Scientist: The binder covers a mostly helical surface of a DUF222 domain-containing protein from Mycobacteriaceae, where hydrophobic and charged side chains lie together.

The target is: MNEEESAVIDPTSAEALDEARTDISAARDAEAAGDAIHCHQYAQSAIDYAATTLLDPAATDREVVAARYYLREGFSLNGQADLCGVDSINTEREADSLSEEDRQWLDDYLSQRSHDTNRRHDFSHGR

The starting minibinder is: SELTEEWRELAEELLDRAERSPDPRFGLAYAINQLIDIAFEEGGASLSEVREAVRELKEEFEERFRAAQ

A model of the two together, with the target as the first chain:
Amino acid sequence: MNEEESAVIDPTSAEALDEARTDISAARDAEAAGDAIHCHQYAQSAIDYAATTLLDPAATDREVVAARYYLREGFSLNGQADLCGVDSINTEREADSLSEEDRQWLDDYLSQRSHDTNRRHDFSHGR
Amino acid sequence: SELTEEWRELAEELLDRAERSPDPRFGLAYAINQLIDIAFEEGGASLSEVREAVRELKEEFEERFRAAQ
């Protein structure tokens, strides 16, 4: 029952997105271990967080694009790949709407390994 | 907005499916993702236009879901 900090209680768009990425990594690990129950639990959680980012009016364009990526990954890992079966041409069109800096951020963000190099001090509360 | 009437008709159909889904929140996420894909595939809509339409869909879904209670 700690209320000593007025820290953000609800996740920001960036925090929800990072939770989605973490959950996708955990779901992939569970899938590789043959643990379908935990894979689906993590995949469902990732869908939840990615949807939170996707619908947050404060989300930046690059965050929306990343959120859609994790939403699709979550559907696939949850055994619902037919729900995310779309032509990937939209990924290029979405990325083309981003600035060069944001495209670089997106490429780096989506390719970042979840264990050893996944440091998040740069996503800190920018308010 | 260059979102067409055809797109809006599909949105209504997908929202209806989401409401009937065993997990309506999951169904909503699916519908939104599919509608965004279609909007970009057809062209003409900016990311901000698509995001505005998604917000409207969420509001409509919540209103219909509440009314069904």

Colleague: All structures and outcomes here are computed, with each change's effect inferred from a predicted interface rather than measured. Each step starts from the best design so far, the reference.

Scientist: Binder I36, in helix 2, rests against target R68. Would binding be better or worse after I36E?

Colleague: Worse, the prediction suggests, and no reliable placement emerges. Glutamate could pair with arginine, but this spot may need nonpolar contact with its stem.

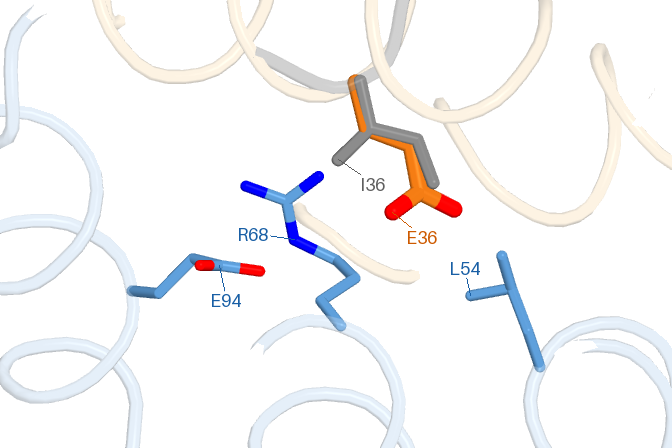
I36E overlaid on the reference pose near target L54, R68 and E94, with the old side chain gray, the new orange and target residues blue. Dashes in these pictures mark polar contacts in a single prediction; a bond that most other predictions lack is treated as absent in the text.

Scientist: F26, in helix 2, touches target I47, F75 and L83. Does F26H improve affinity?

Colleague: No, predicted affinity is steady. Histidine keeps I47 and hydrogen-bonds to target D48 and the Q44 backbone, perhaps offsetting the lost hydrophobic contacts.

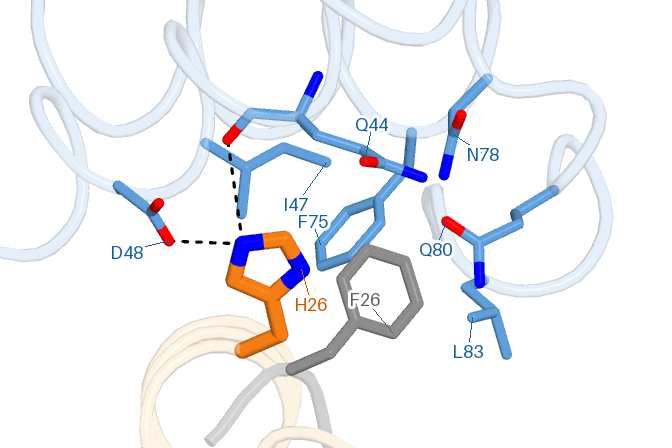
F26H with target Q44, I47, D48, F75 and L83.

Scientist: The binder's loop residue D23 has no consistent partner. What does D23N do to affinity?

Colleague: Nothing meaningful is predicted. Asparagine finds no partner either, which may explain that, although binder D37 loses its hydrogen bond to target N90.

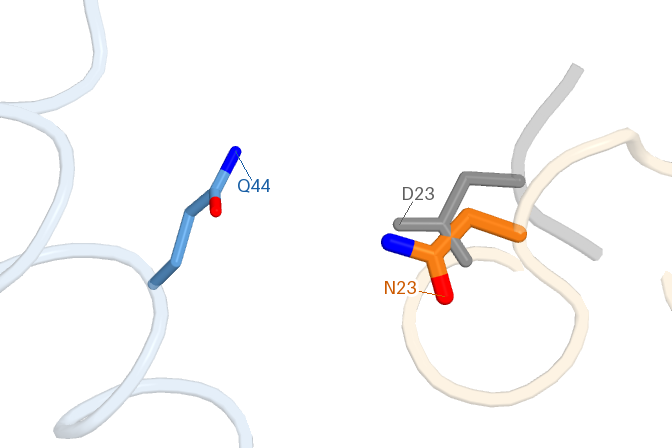
D23N with target Q44.

Scientist: E41, in helix 2, sits near the target's similarly charged D87. Better or worse after E41W?

Colleague: Neither, binding is expected to be similar. Tryptophan removes the like charge but only grazes target N90, and binder D37 loses its bond there, so small effects may cancel.

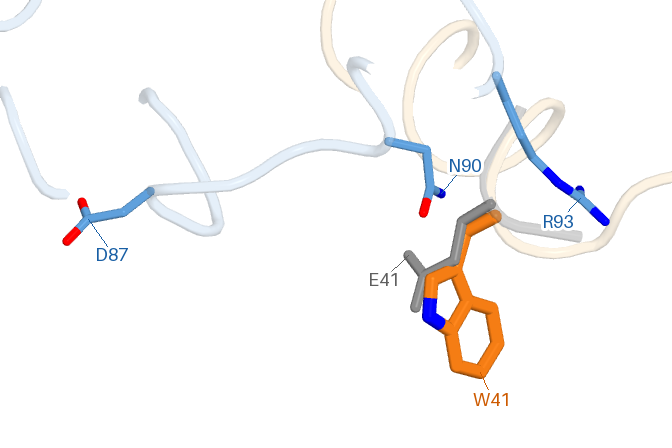
E41W with target D87, N90 and R93.

Scientist: D37, in helix 2, forms salt bridges with target R68 and R72 and hydrogen-bonds to N90. Binder R51, in helix 3, pairs with target D61, bonds to the A59 backbone and touches V64. Does D37Q with R51Y improve affinity?

Colleague: No, predicted affinity drops, and the binder's position becomes uncertain. Losing the salt bridges is the likely cause, but neither change can be blamed alone.

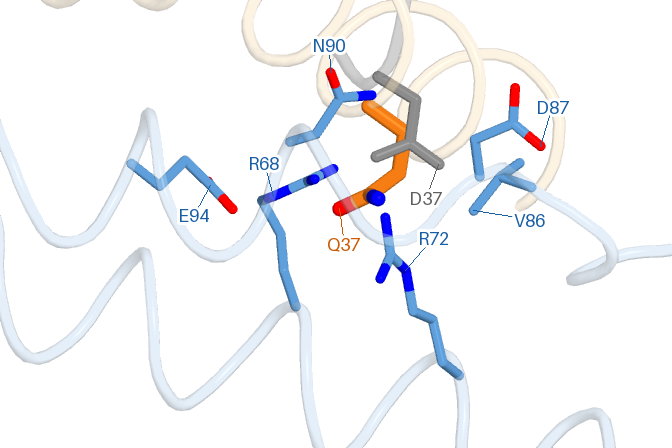
D37Q overlaid on the reference pose near target R68, R72 and N90.

Scientist: Y30, in helix 2, lies against target F75 and L83. What does Y30I do to affinity?

Colleague: Raises it, by prediction, so this becomes the reference. Isoleucine keeps F75, and binder Q34 gains a hydrogen bond to the target's L83 backbone, while binder I32 loses target L55. A smaller hydrophobic side chain may let the helix settle differently.

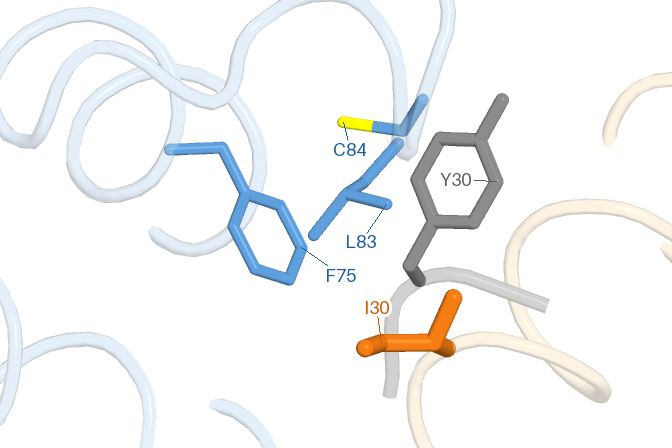
Y30I with target F75, L83 and C84.

Scientist: N33, in helix 2, hydrogen-bonds to target R68 and nestles against it and L71. Would N33Q bind better or worse?

Colleague: Worse, as modelled. Glutamine keeps those contacts and adds a bond to the R68 backbone, so the contacts don't explain the loss.

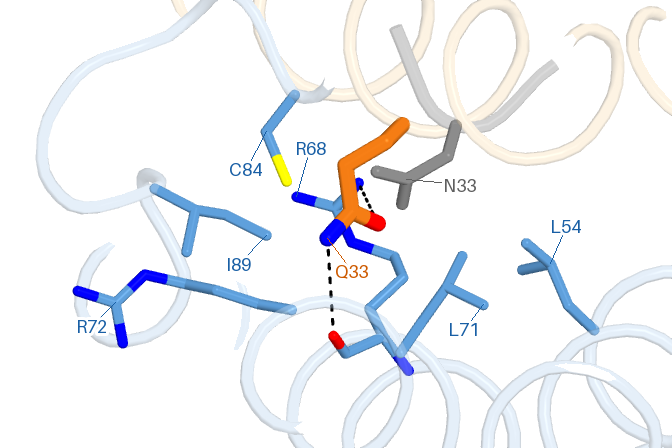
N33Q with target R68 and L71.

Scientist: I32, also in helix 2, contacts target L54. Does I32A improve affinity?

Colleague: No, computed affinity falls. Alanine only brushes target L54 and L55, and is probably too short to cover these leucines.

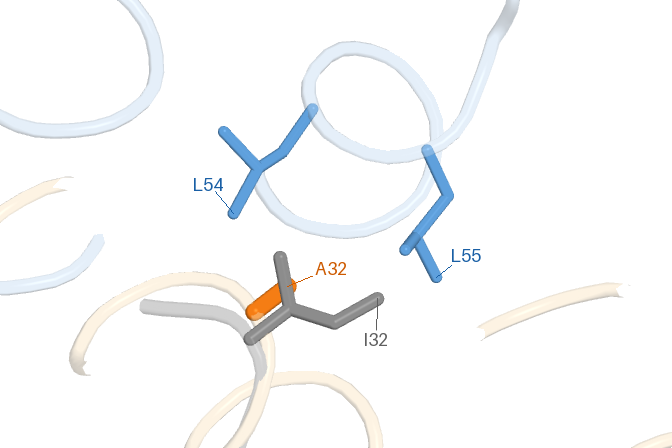
I32A with target L54 and L55.

Scientist: L47, in helix 3, meets target D61 and L98. What does L47N do to affinity?

Colleague: Lowers it, in the prediction. Asparagine loses both contacts and just skims target S97, which binder F40 now touches too. Leucine's nonpolar bulk seems useful here.

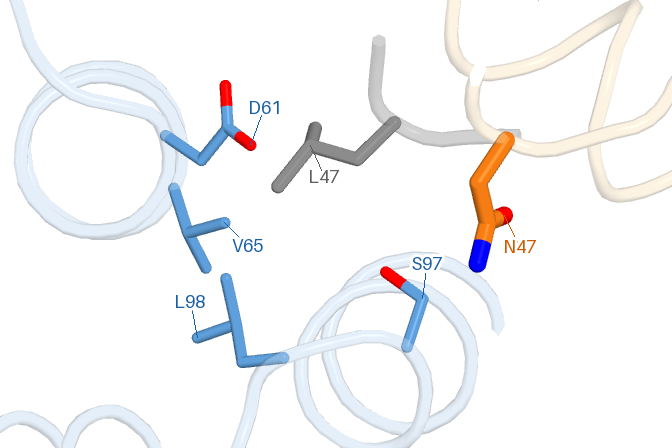
L47N with target D61, S97 and L98.

Scientist: F40, in helix 2, lies on target R93 and E94, its backbone bonding to R93. Binder V54, in helix 3, has no stable contact. Better or worse after F40D with V54L?

Colleague: Predicted binding is worse. Aspartate forms a salt bridge with R93, and leucine grazes target L55. Binder I32 and R55 also reach target L55 and P57, respectively. These gains may not repay the lost aromatic packing, though the two changes aren't separated.

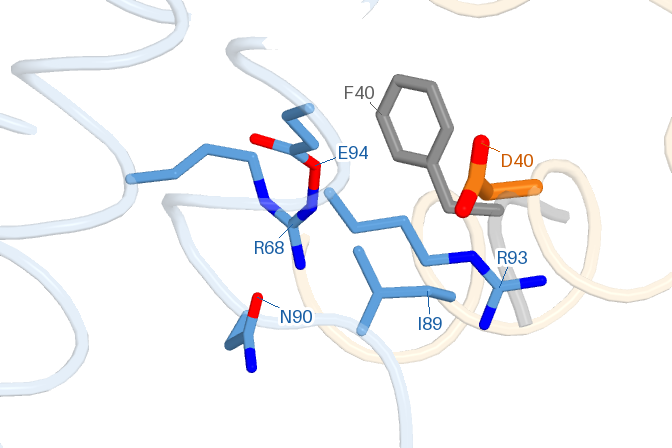
F40D with target N90, R93 and E94.

Scientist: Binder N33 and I36 both contact target R68, with N33 also touching L71. Does N33R with I36F improve affinity?

Colleague: No, it is expected to drop. Arginine reaches target L71, F75 and the Q80 backbone, while phenylalanine meets target L54, V64 and R68. Position 33 no longer bonds to R68, and binder A29, Q34 and D37 lose contacts, suggesting that the bulkier pair unsettles helix 2.

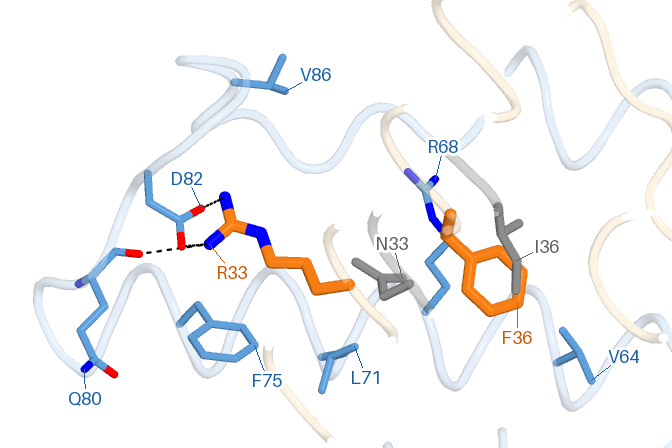
N33R and I36F with target V64, R68, L71, F75 and Q80.

Scientist: Binder D37 pairs with target R68 and R72 and bonds to N90, while binder E41 skims target N90 and R93. What does D37K with E41S do to affinity?

Colleague: Lowers it sharply, by prediction, leaving no dependable bound arrangement. Lysine facing two arginines probably brings repulsion, though E41S may contribute.

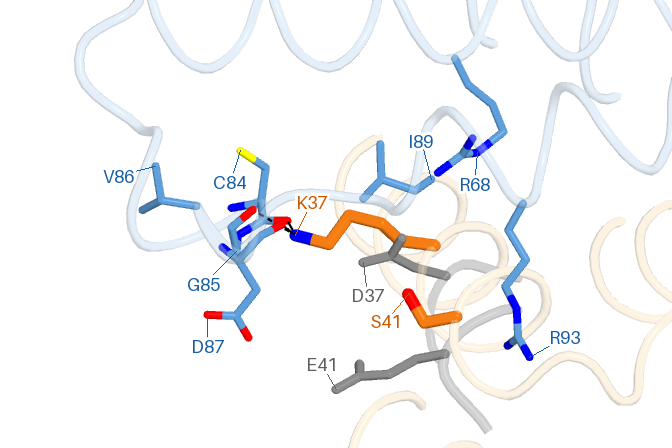
D37K and E41S with target R68, D87 and R93.

Scientist: Binder I30 touches target F75. Would binding be better or worse after I30K?

Colleague: Worse, as computed. Lysine reaches target F75 and L83, but binder L28 loses target L55, and binder D37 its bond to target N90. A charge probably sits poorly in this hydrophobic patch.

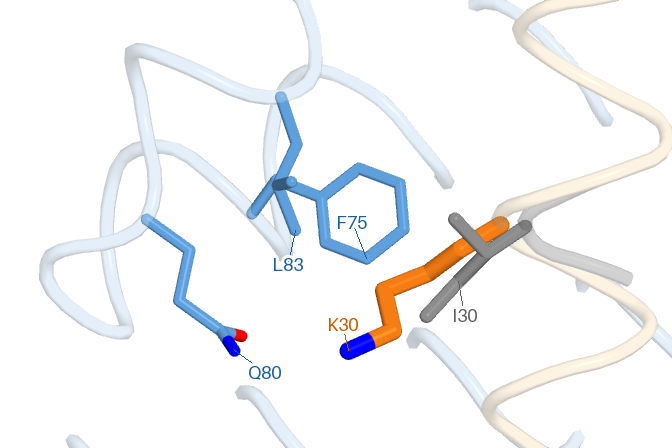
I30K with target F75, Q80 and L83.

Scientist: In binder helix 3, R55 has no regular partner and K58 leans on target L55. Does R55Q with K58R improve affinity?

Colleague: Yes, predicted affinity improves greatly, and both changes enter the reference. Glutamine meets target P57, and arginine hydrogen-bonds to the target's L55 backbone. Binder R25, L47 and S48 gain hydrogen bonds to target D48, S97 and D61, respectively, although binder D37 loses its bond to target N90. Gripping this target loop may seat the whole binder better, but the credit belongs to the pair.

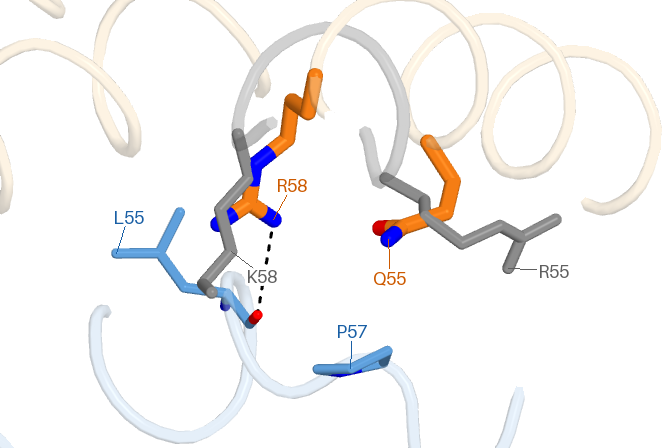
K58R and R55Q with target L55 and P57.

Scientist: Binder N33 still bonds to target R68 and touches L71. What does N33L do to affinity?

Colleague: Lowers it greatly, in the prediction, with no trustworthy placement. Leucine is similar in size, but its side chain cannot hydrogen-bond. Taken with N33Q, this suggests that both polarity and length matter.

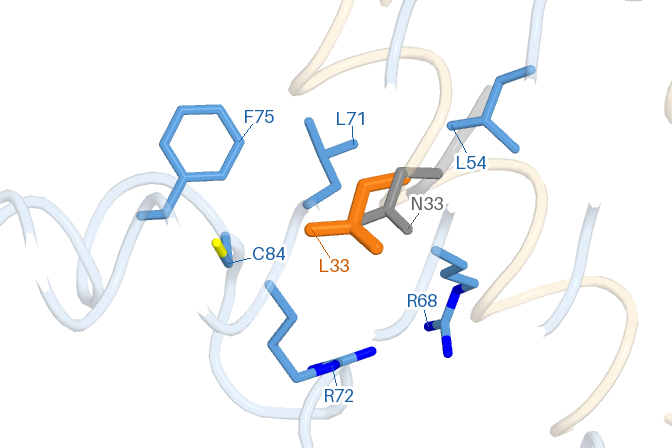
N33L with target R68, L71 and R72.

Scientist: A11, in helix 1, has no steady contact, and A29, in helix 2, touches target A51. Better or worse after A11I with A29H?

Colleague: Neither, modelled binding is similar. Isoleucine stays unengaged, while histidine adds target I47 and D48. Among other shifts, binder Q55 gains a hydrogen bond while binder R25 and L47 lose theirs, so gains and losses may balance.

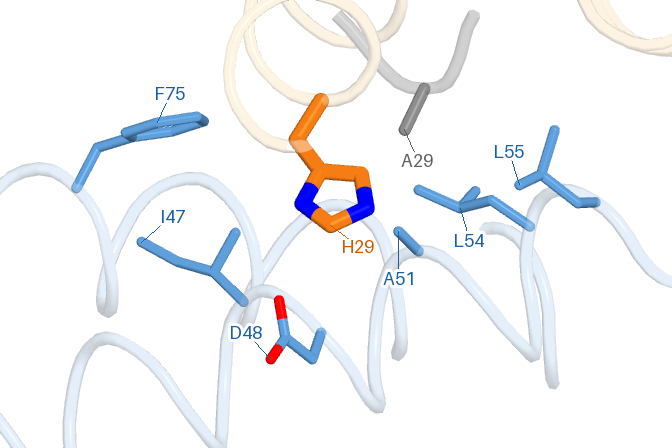
A29H with target I47, D48 and A51.

Scientist: Binder I32 rests on target L54. Does I32R improve affinity?

Colleague: No, predicted affinity drops steeply, and no convincing complex forms. As alanine also fared worse, this site seems to need hydrophobic bulk without charge.

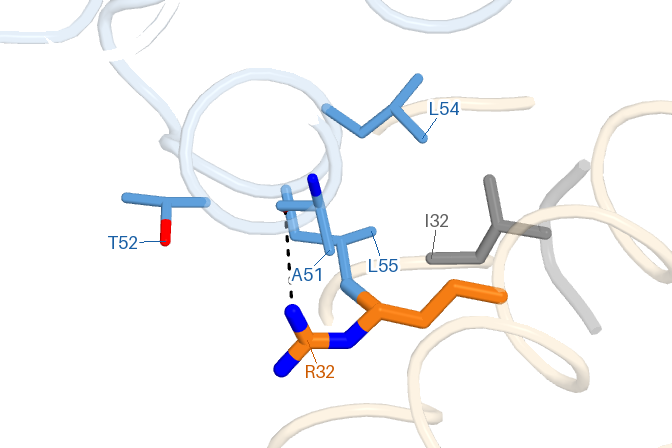
I32R with target A51, L54 and L55.

Scientist: Binder F26 now contacts just target I47. What does F26E do to affinity?

Colleague: Raises it, as modelled, giving a new reference. Glutamate hydrogen-bonds to target Q44 and lies along I47 and F75, while binder F40 gains target N90. Its stem and polar tip may suit this mixed surface better than either ring tried, despite the like charge of target D48 nearby.

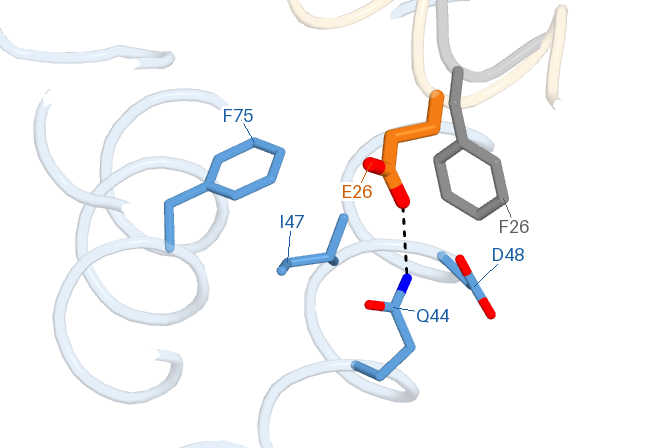
F26E with target Q44, I47, D48 and F75.

Scientist: Binder I36 still lies against target R68. Would binding be better or worse after I36F alone?

Colleague: Worse, the prediction suggests. The ring keeps R68 and adds target L54 and V64, and helix 3 gains packing, but binder R25 and S48 lose hydrogen bonds to target T52 and D61. The extra bulk may shift the binder.

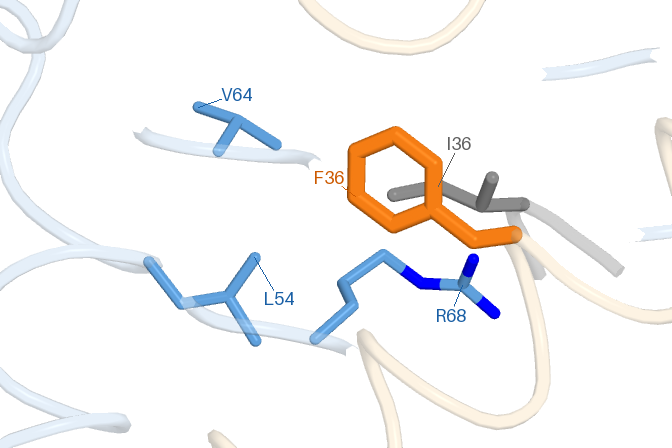
I36F with target L54, V64 and R68.

Scientist: Which design is best overall?

Colleague: The one carrying F26E, Y30I, R55Q and K58R, predicted to bind far better than the start.

Its sequence is: SELTEEWRELAEELLDRAERSPDPREGLAIAINQLIDIAFEEGGASLSEVREAVQELREEFEERFRAAQ

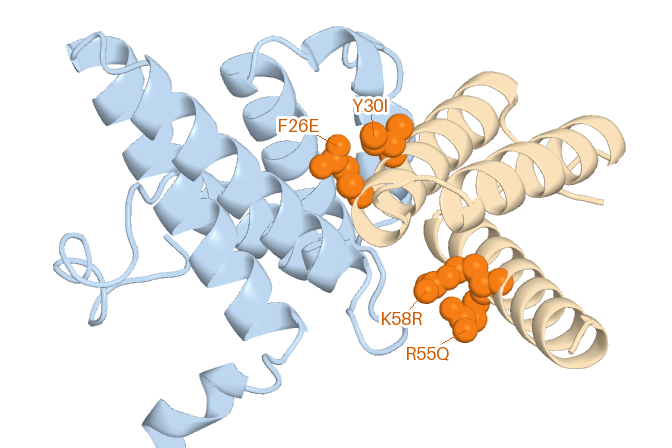
The final complex, with the target pale blue, the binder pale orange and side chains that differ from the start as orange spheres.

Scientist: What does this target want from a binder?

Colleague: Around target R68, the predictions favor a short hydrogen-bonding asparagine at binder position 33, a moderately sized aliphatic residue at 36 and, judging from paired changes, an acid at 37. They favor aliphatic side chains at binder 30, 32 and 47, facing target F75, L54 and the D61 region, and glutamate at 26, reaching target Q44. Paired changes also point to an aromatic at binder 40, arginine at 51 opposite target D61, and binder Q55 with R58 beside the target's L55 loop.

They disfavor the charged replacements tried at binder 30, 32 and 36, a positive charge at 37, shrinking 32, making 47 polar, and enlarging 33 or 36, even when that adds contacts.